Engineer: The target, an actinomycete Mov34/MPN/PAD-1 family protein, is MTAPRRPQLSLTQQAHNALRAYARASRRCEYGGVLVGYRTQNGLHIEDALLVPDHTAARTHYLRRGRDATTVLAEYLDLQSDPVIGYVGEWHTHPAPAPPSAIDHAAMRLMSSKNKRPVALVVAALELNHRDIQLYAMLSTPGSLPRRLLGRYNDVLIDVASL

The starting binder, a nanobody, is QVQLQESGGGLVQAGGSLRLSCAASERLSGIRVVGWFRQAPGREREFLAQILWRSGITYYAESVKDRTTISRDNAKNTVYLEMNNLNADDTGIYFCAASRNYGGLDPENFQYWGQGTQVTVSS

This is the structural model for those sequences.
């Protein structure tokens, strides 16, 4: 019997296409929002990436608490028939091929410390051709309270699922 | 099948205002986002504003947010764009677009487009 395969983070084609569109639009400013989906045995499945208004590059990436984020989430979830779909993390764009910054890593530590369940941070970085994106992802490693307070997380590969 | 028709274009004096309408041929069921774009001659289509059809949450391009308002009337299946303090750079074809997905911003994220209405700003 072989060890089970362990995709840490998967992403629907719809969510990938949305992130690509946001990154293409971000050539002059960064965009961000929330991720919706469900938790799996070994990680997360991202169903969609929802845009939340955040119009400044200097803003923090903690959009979950905002009134607009709450409204966007509620509207999306009200149209869902599947009760397992919910908030699973946050995303933002980089207008150039840059991996997550020190600020992004600090943001992920904070998100990880505040959530009992796994959450993701996905960065969609626009490539030099201004058409394609590189995805970077971090996944929290929640567990007992001491681990959660440390804000542990791992960089993960994203598997784009066919739908 | 959703069909969109813009109206309200024409000639406007610099410093003036425009008010555009986008009427849908049928209910916008399944539509999540409606937006406005414009295209000046020889340039790419530029995002102006969008609105979440159900909740009314709006998003504006930074370059126009201080003088632009997007709104909707769910009963009339209509979305409006108002823009004040027009200048020559606002000349172009204005397009209404709709998306089945929560997102928008980039033209590729919109599946339905109107034919556009010309706005010309005279000096």
């Amino acid at each position: 019997m072989t060890a089970p395969r362990r995709p840490q983070l998967s992403l629907t084609q719809q969510a990938h296409n949305a992130l690509r569109a946001y990154a293409r639009a971000s050539r002059r400013c960064e965009y961000g929002g929330v991720l919706v989906g469900y938790r799996t045995q070994n990680g997360l499945h991202i169903e969609d990436a929802l845009l939340v208004p955040d119009h400044t590059a200097a803003r923090t990436h903690y959009l979950r608490r905002g009134r607009d984020a709450t409204t966007v989430l509620a509207e999306y979830l009200d149209l869902q028939s599947d009760p397992v779909i919910g908030y699973v993390g946050e995303w933002h764009t980089h207008p150039a091929p840059a991996p997550p910054s020190a600020i992004d890593h600090a943001a992920m530590r904070l998100m990880s410390s505040k959530n009992k369940r796994p959450v993701a941070l996905v960065v969609a970085a626009l490539e030099l051709n201004h058409r394609d994106i590189q995805l970077y992802a971090m996944l929290s490693t929640p567990g007992s309270l001491p681990r959660r307070l440390l804000g542990r997380y791992n960089d993960v590969l994203i598997d784009v699922a066919s739908l | 099948q959703v069909q969109l028709q813009e109206s309200g274009g024409g000639l406007v004096q610099a410093g003036g205002s425009l008010r555009l309408s986008c009427a849908a041929s049928e209910r916008l069921s399944g539509i999540r986002v409606v937006g406005w774009f414009r295209q000046a001659p020889g340039r790419e289509r530029e995002f102006l504003a969008q609105i979440l059809w159900r909740s009314g949450i709006t998003y504006y391009a930074e370059s126009v947010k201080d003088r632009t308002t997007i709104s909707r009337d769910n009963a009339k299946n209509t979305v409006y764009l108002e823009m004040n303090n027009l200048n020559a750079d606002d000349t172009g074809i204005y397009f209404c677009a709709a998306s089945r997905n929560y997102g928008g911003l980039d033209p590729e994220n919109f599946q339905y487009w109107g034919q556009g209405t010309q706005v010309t700003v005279s000096s």

Where do they meet?

Analyst: On target helices bearing Q14, A18 to A25 and T71 to L79, the strand residues L50 and L51, and loop residues including Y31 and P53. Numbering is sequential along each chain, without an antibody scheme. Every structure and binding effect here is predicted, not measured.

Engineer: The first trial swaps binder residues: S55K, Y102G and L105Y. S55 hydrogen-bonds to the target's E75. Y102 bonds to Y22 and E75 and rests against L50, Y76 and L79, while L105 meets A25, Y31 and L51.

Analyst: Predicted binding is sharply reduced, and no reliable placement emerges. Removing the Y102 ring plausibly empties a hydrophobic patch, though the other swaps may contribute.

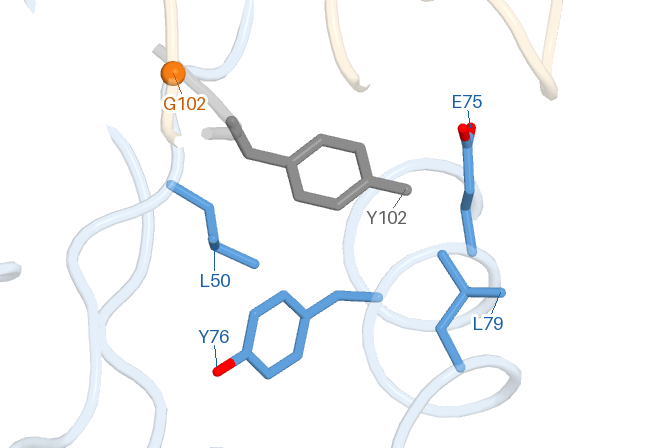
Y102G, overlaid on the earlier pose near L50, E75, Y76 and L79, with the old side chain gray, the new orange and target residues blue. Each close-up shows one of several predicted models, with close polar atoms joined by dashes; the text follows the consensus of the predictions, so the two can differ.

Engineer: What about R54A, Y102W and L105F? In CDR2, R54 lies against the target's E75 and L79 and salt-bridges D78.

Analyst: It ranks worse. A54 bonds to E75 through its backbone and F105 adds A21 and Y22. But W102 misses L79 and the E75 bond, and the binder's E108 loses its bridge to R24, losses that may outweigh the gains.

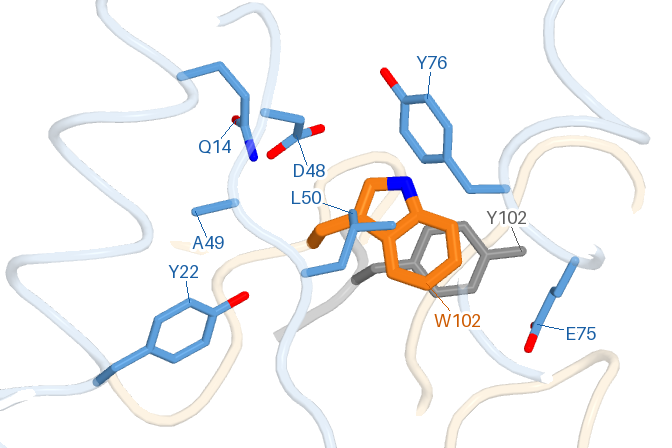
Y102W beside target Y22, L50, E75 and Y76.

Engineer: Next come G104A and L105I in CDR3, where G104 only grazes the target's A21 and Y22.

Analyst: The predicted effect is negative. A104 finds no lasting partner, and I105 trades A25 for Y22. New bonds to E75 and Y22 appear elsewhere, so contacts alone don't explain the decline.

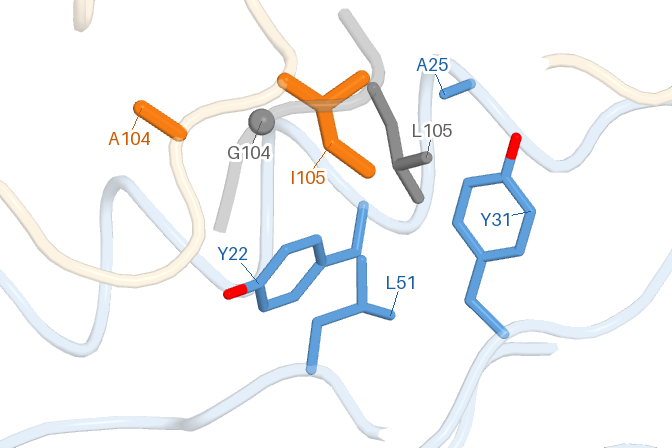
L105I and G104A with target Y22, A25, Y31 and L51.

Engineer: And G103W with E108Y? G103 skims the target's Y22 and L51, and E108 salt-bridges R20 and R24.

Analyst: That is computed to be strongly unfavorable. W103 reaches Q14, A18 and Y22, but the binder's N101 leaves Q14, and Y108 hardly meets R24. Lost charge pairing and crowding by tryptophan are both plausible causes.

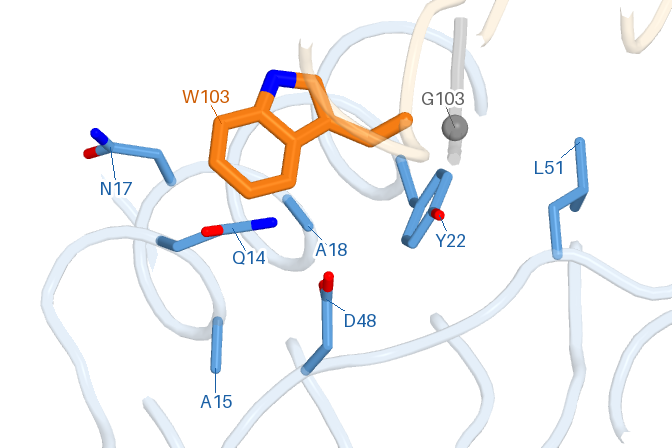
G103W among target Q14, A18 and Y22.

Engineer: How about L52M, S55N and Y59H? The binder's L52 brushes V72 and E75. Its Y59 covers the target's L51, V52 and P53, bonding to the L51 backbone.

Analyst: Predicted binding is essentially unchanged, so the baseline stays. M52 settles against V72, and N55 meets T71 and still bonds to E75, while H59 retains only P53. Gains and losses may cancel.

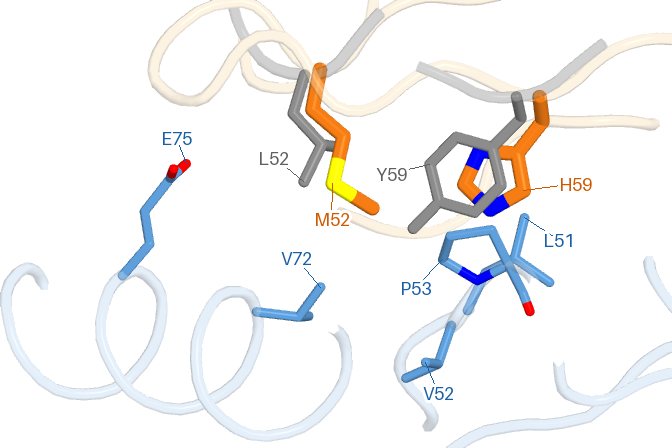
Y59H and L52M near target L51, P53, V72 and E75.

Engineer: Then I57V and N101T? I57 touches the target's P53 and T71, and N101 hydrogen-bonds to Q14.

Analyst: This is superior by the score and becomes the baseline. V57 adds V72, while T101 touches Q14 without the bond. The binder's L52 now meets E75, and its G103 backbone bonds to Y22. The compact side chains may let both loops sit closer, though neither swap is isolated.

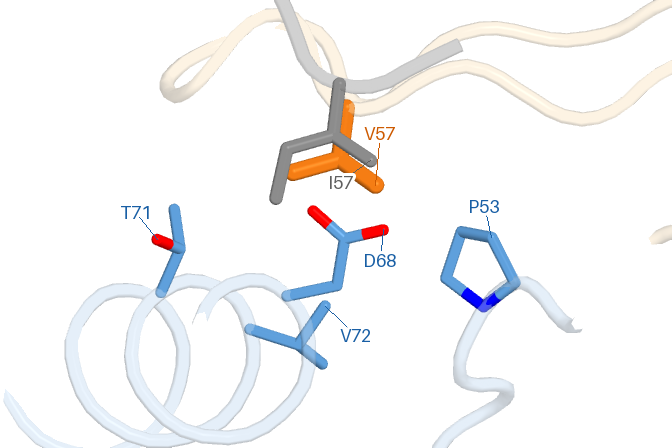
I57V with target P53, T71 and V72.

Engineer: Now R54G, G103A and N109T. R54 still bridges the target's D78, G103 has that Y22 bond, and N109 lightly touches N17, A18 and A21.

Analyst: Predicted binding is improved, and all three swaps join the baseline. G54 gives up the bridge and bonds to E75 through its backbone. A103 exchanges the Y22 bond for contact with A18, and T109 remains peripheral. A methyl may fit snugly against that helix, and exposed salt bridges often contribute little, but the credit can't be divided.

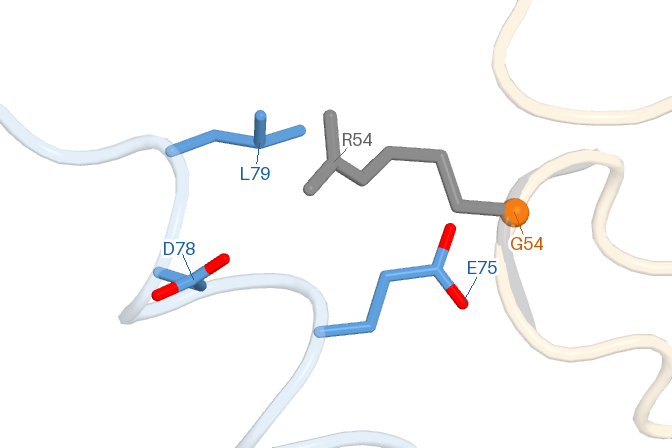
R54G beside target E75, D78 and L79.

Engineer: What of G54D and Y59R? G54 has its backbone bond to the target's E75, and Y59 now lies against Y31, L51 and P53.

Analyst: It ranks much worse, with no dependable docking. Aspartate could be repelled by the target's E75 and D78, and arginine would bring charge to a largely nonpolar patch.

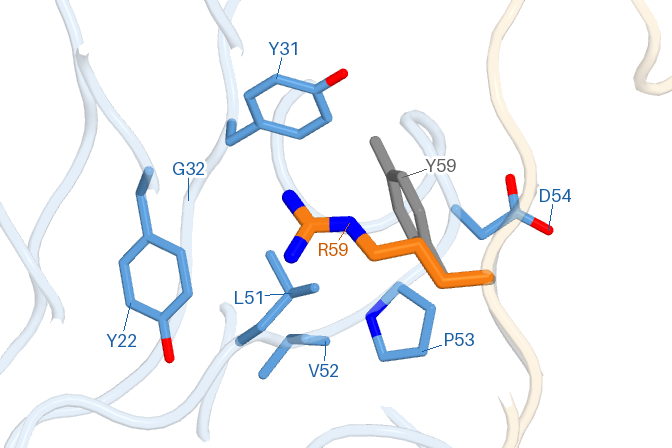
Y59R, overlaid on the earlier pose near target Y31, L51 and P53.

Engineer: Take S55G and T101Y. S55 bonds to the target's E75 through both backbone and side chain, and T101 touches Q14.

Analyst: The predicted effect is strongly negative. Y101 still meets Q14, but G55 keeps only the backbone bond, and the binder's Y102 loses its E75 bond too. That glutamate probably ends up short of partners.

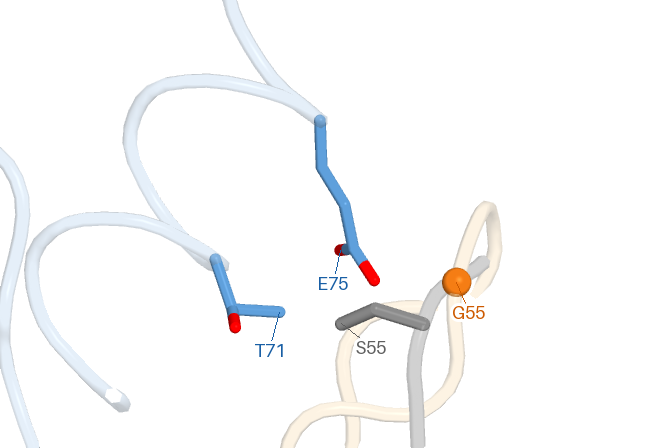
S55G with target T71 and E75.

Engineer: And L52F, Y59F and Y102L? L52 contacts the target's V72 and E75, Y59 is as before, and Y102 spans L50, Y76 and L79 while bonding to E75.

Analyst: That is far inferior by the score. F59 preserves the tyrosine's contacts, but F52 loses E75 and L102 reaches only L50 and Y76. Leucine lacks tyrosine's length and hydroxyl, which may account for much of the drop.

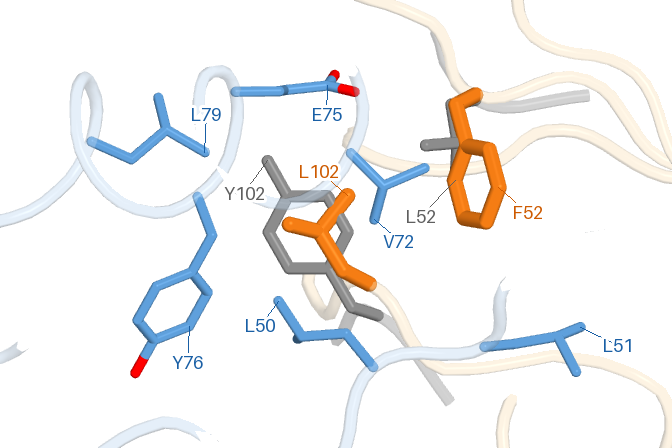
Y102L and L52F near target L50, V72, E75, Y76 and L79.

Engineer: Consider Y59Q, A103V and G104P. Y59 covers the target's Y31, L51 and P53, A103 meets A18, and G104 skirts A21 and Y22.

Analyst: Predicted binding is greatly reduced, and the complex can't be placed with confidence. Glutamine removes an aromatic face, while valine and proline may distort CDR3.

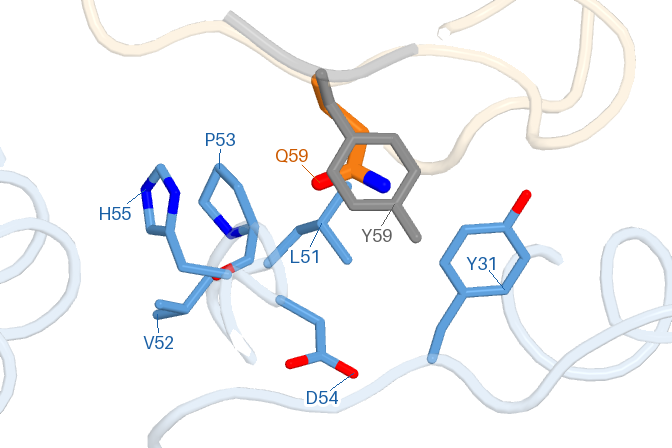
Y59Q by target Y31, L51, V52 and P53.

Engineer: What happens with S55P and Y102T? Both old residues bond to the target's E75, and Y102 also covers L50, Y76 and L79.

Analyst: The pair is computed to be highly unfavorable. P55 touches T71 and E75 but cannot donate a hydrogen bond. T102 bonds to D48 and keeps only L50 of its old partners. The binder's L52 and G54 also let go of E75, suggesting that this whole grip loosens.

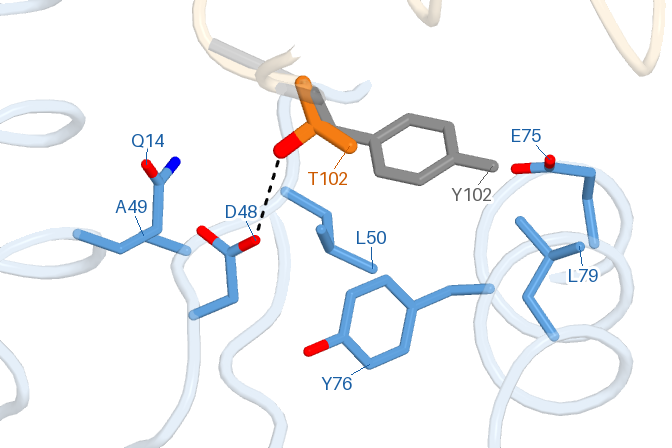
Y102T with target D48, L50, E75, Y76 and L79.

Engineer: How do R32M and L52Y fare? R32, in CDR1, leans on the target's L79, and L52 on V72 and E75.

Analyst: They rank far worse. M32 keeps L79, but Y52 abandons both partners to bond with the target's L51 backbone, and the binder's Y102 loses its E75 bond. The ring may be too bulky there.

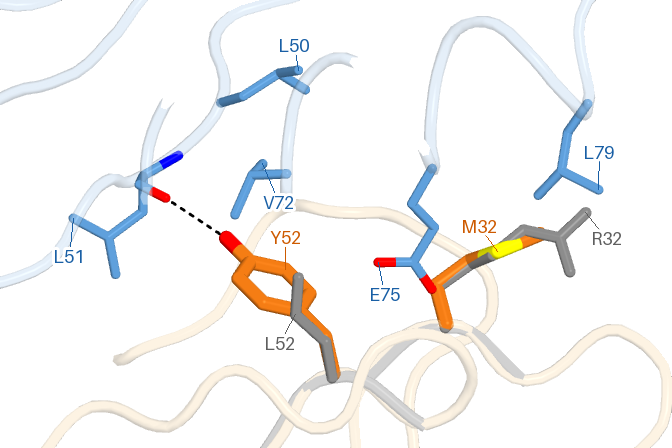
L52Y and R32M near target L51, V72, E75 and L79.

Engineer: Next are S55A, G104R and D106N. S55 bonds to the target's E75, G104 grazes A21 and Y22, and D106 touches A21 and salt-bridges R24.

Analyst: The predicted effect is heavily negative, with no trustworthy arrangement. The swaps remove a hydroxyl and an acid and add a bulky cation near the target's arginines. Any of these could hurt.

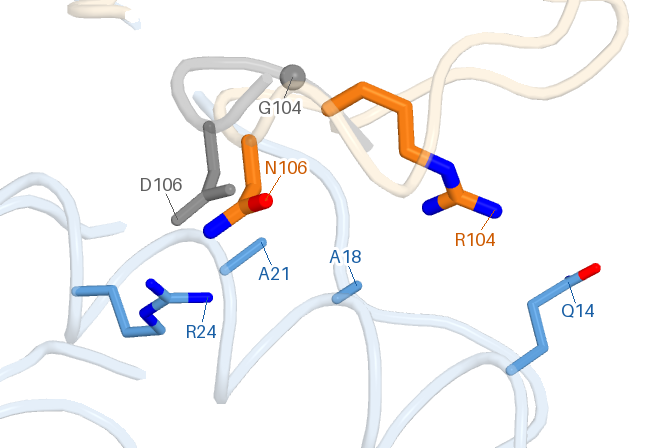
G104R and D106N with target A18, A21 and R24.

Engineer: And S55A with Y102W and L105I? S55 and Y102 bond to the target's E75, and L105 now meets Y22, A25, Y31 and L51.

Analyst: Predicted binding is reduced. W102 keeps the hydrophobic partners and bonds to Y22 through its backbone, but neither its side chain nor that of A55 bonds to E75. I105 loses A25, and the binder's L52 leaves E75. Retaining a large ring may limit the damage.

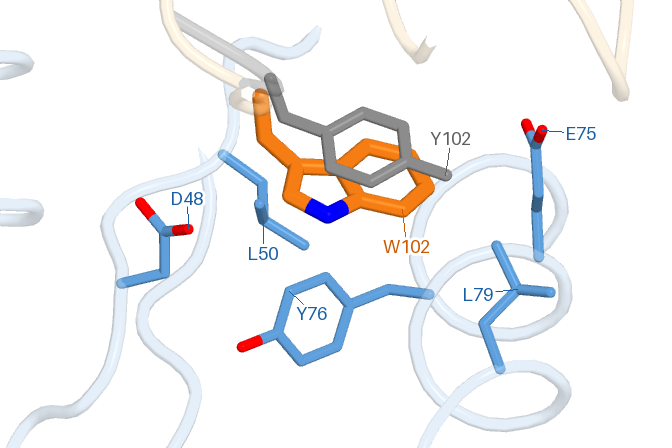
Y102W among target L50, E75, Y76 and L79.

Engineer: Which design comes out best?

Analyst: The baseline carrying R54G, I57V, N101T, G103A and N109T. It ranks far better than the start and has a confidently predicted interface. Its sequence is QVQLQESGGGLVQAGGSLRLSCAASERLSGIRVVGWFRQAPGREREFLAQILWGSGVTYYAESVKDRTTISRDNAKNTVYLEMNNLNADDTGIYFCAASRTYAGLDPETFQYWGQGTQVTVSS

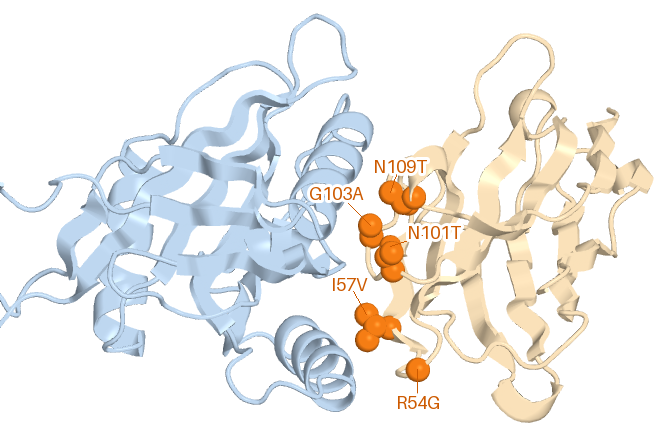
The final complex, target pale blue and binder pale orange, with changed side chains as orange spheres.

Engineer: So what does this target want?

Analyst: The predictions favor hydrogen-bond donors around the target's E75: the binder's G54 backbone, a small polar residue at 55, and tyrosine at 102, whose ring also covers L50, Y76 and L79. They favor nonpolar surfaces from binder L52, V57, Y59 and L105 over the target's V72, P53, L51 and Y31, and acids at 106 and 108 facing R24 and R20. Small residues suit 101, 103 and 104.

They disfavor shrinking binder Y102, removing those acids or the E75 bonds, putting rings at 52 or bulk at 103 and 104, and placing an acid at 54. Because the swaps come in groups, each single-position preference remains an inference.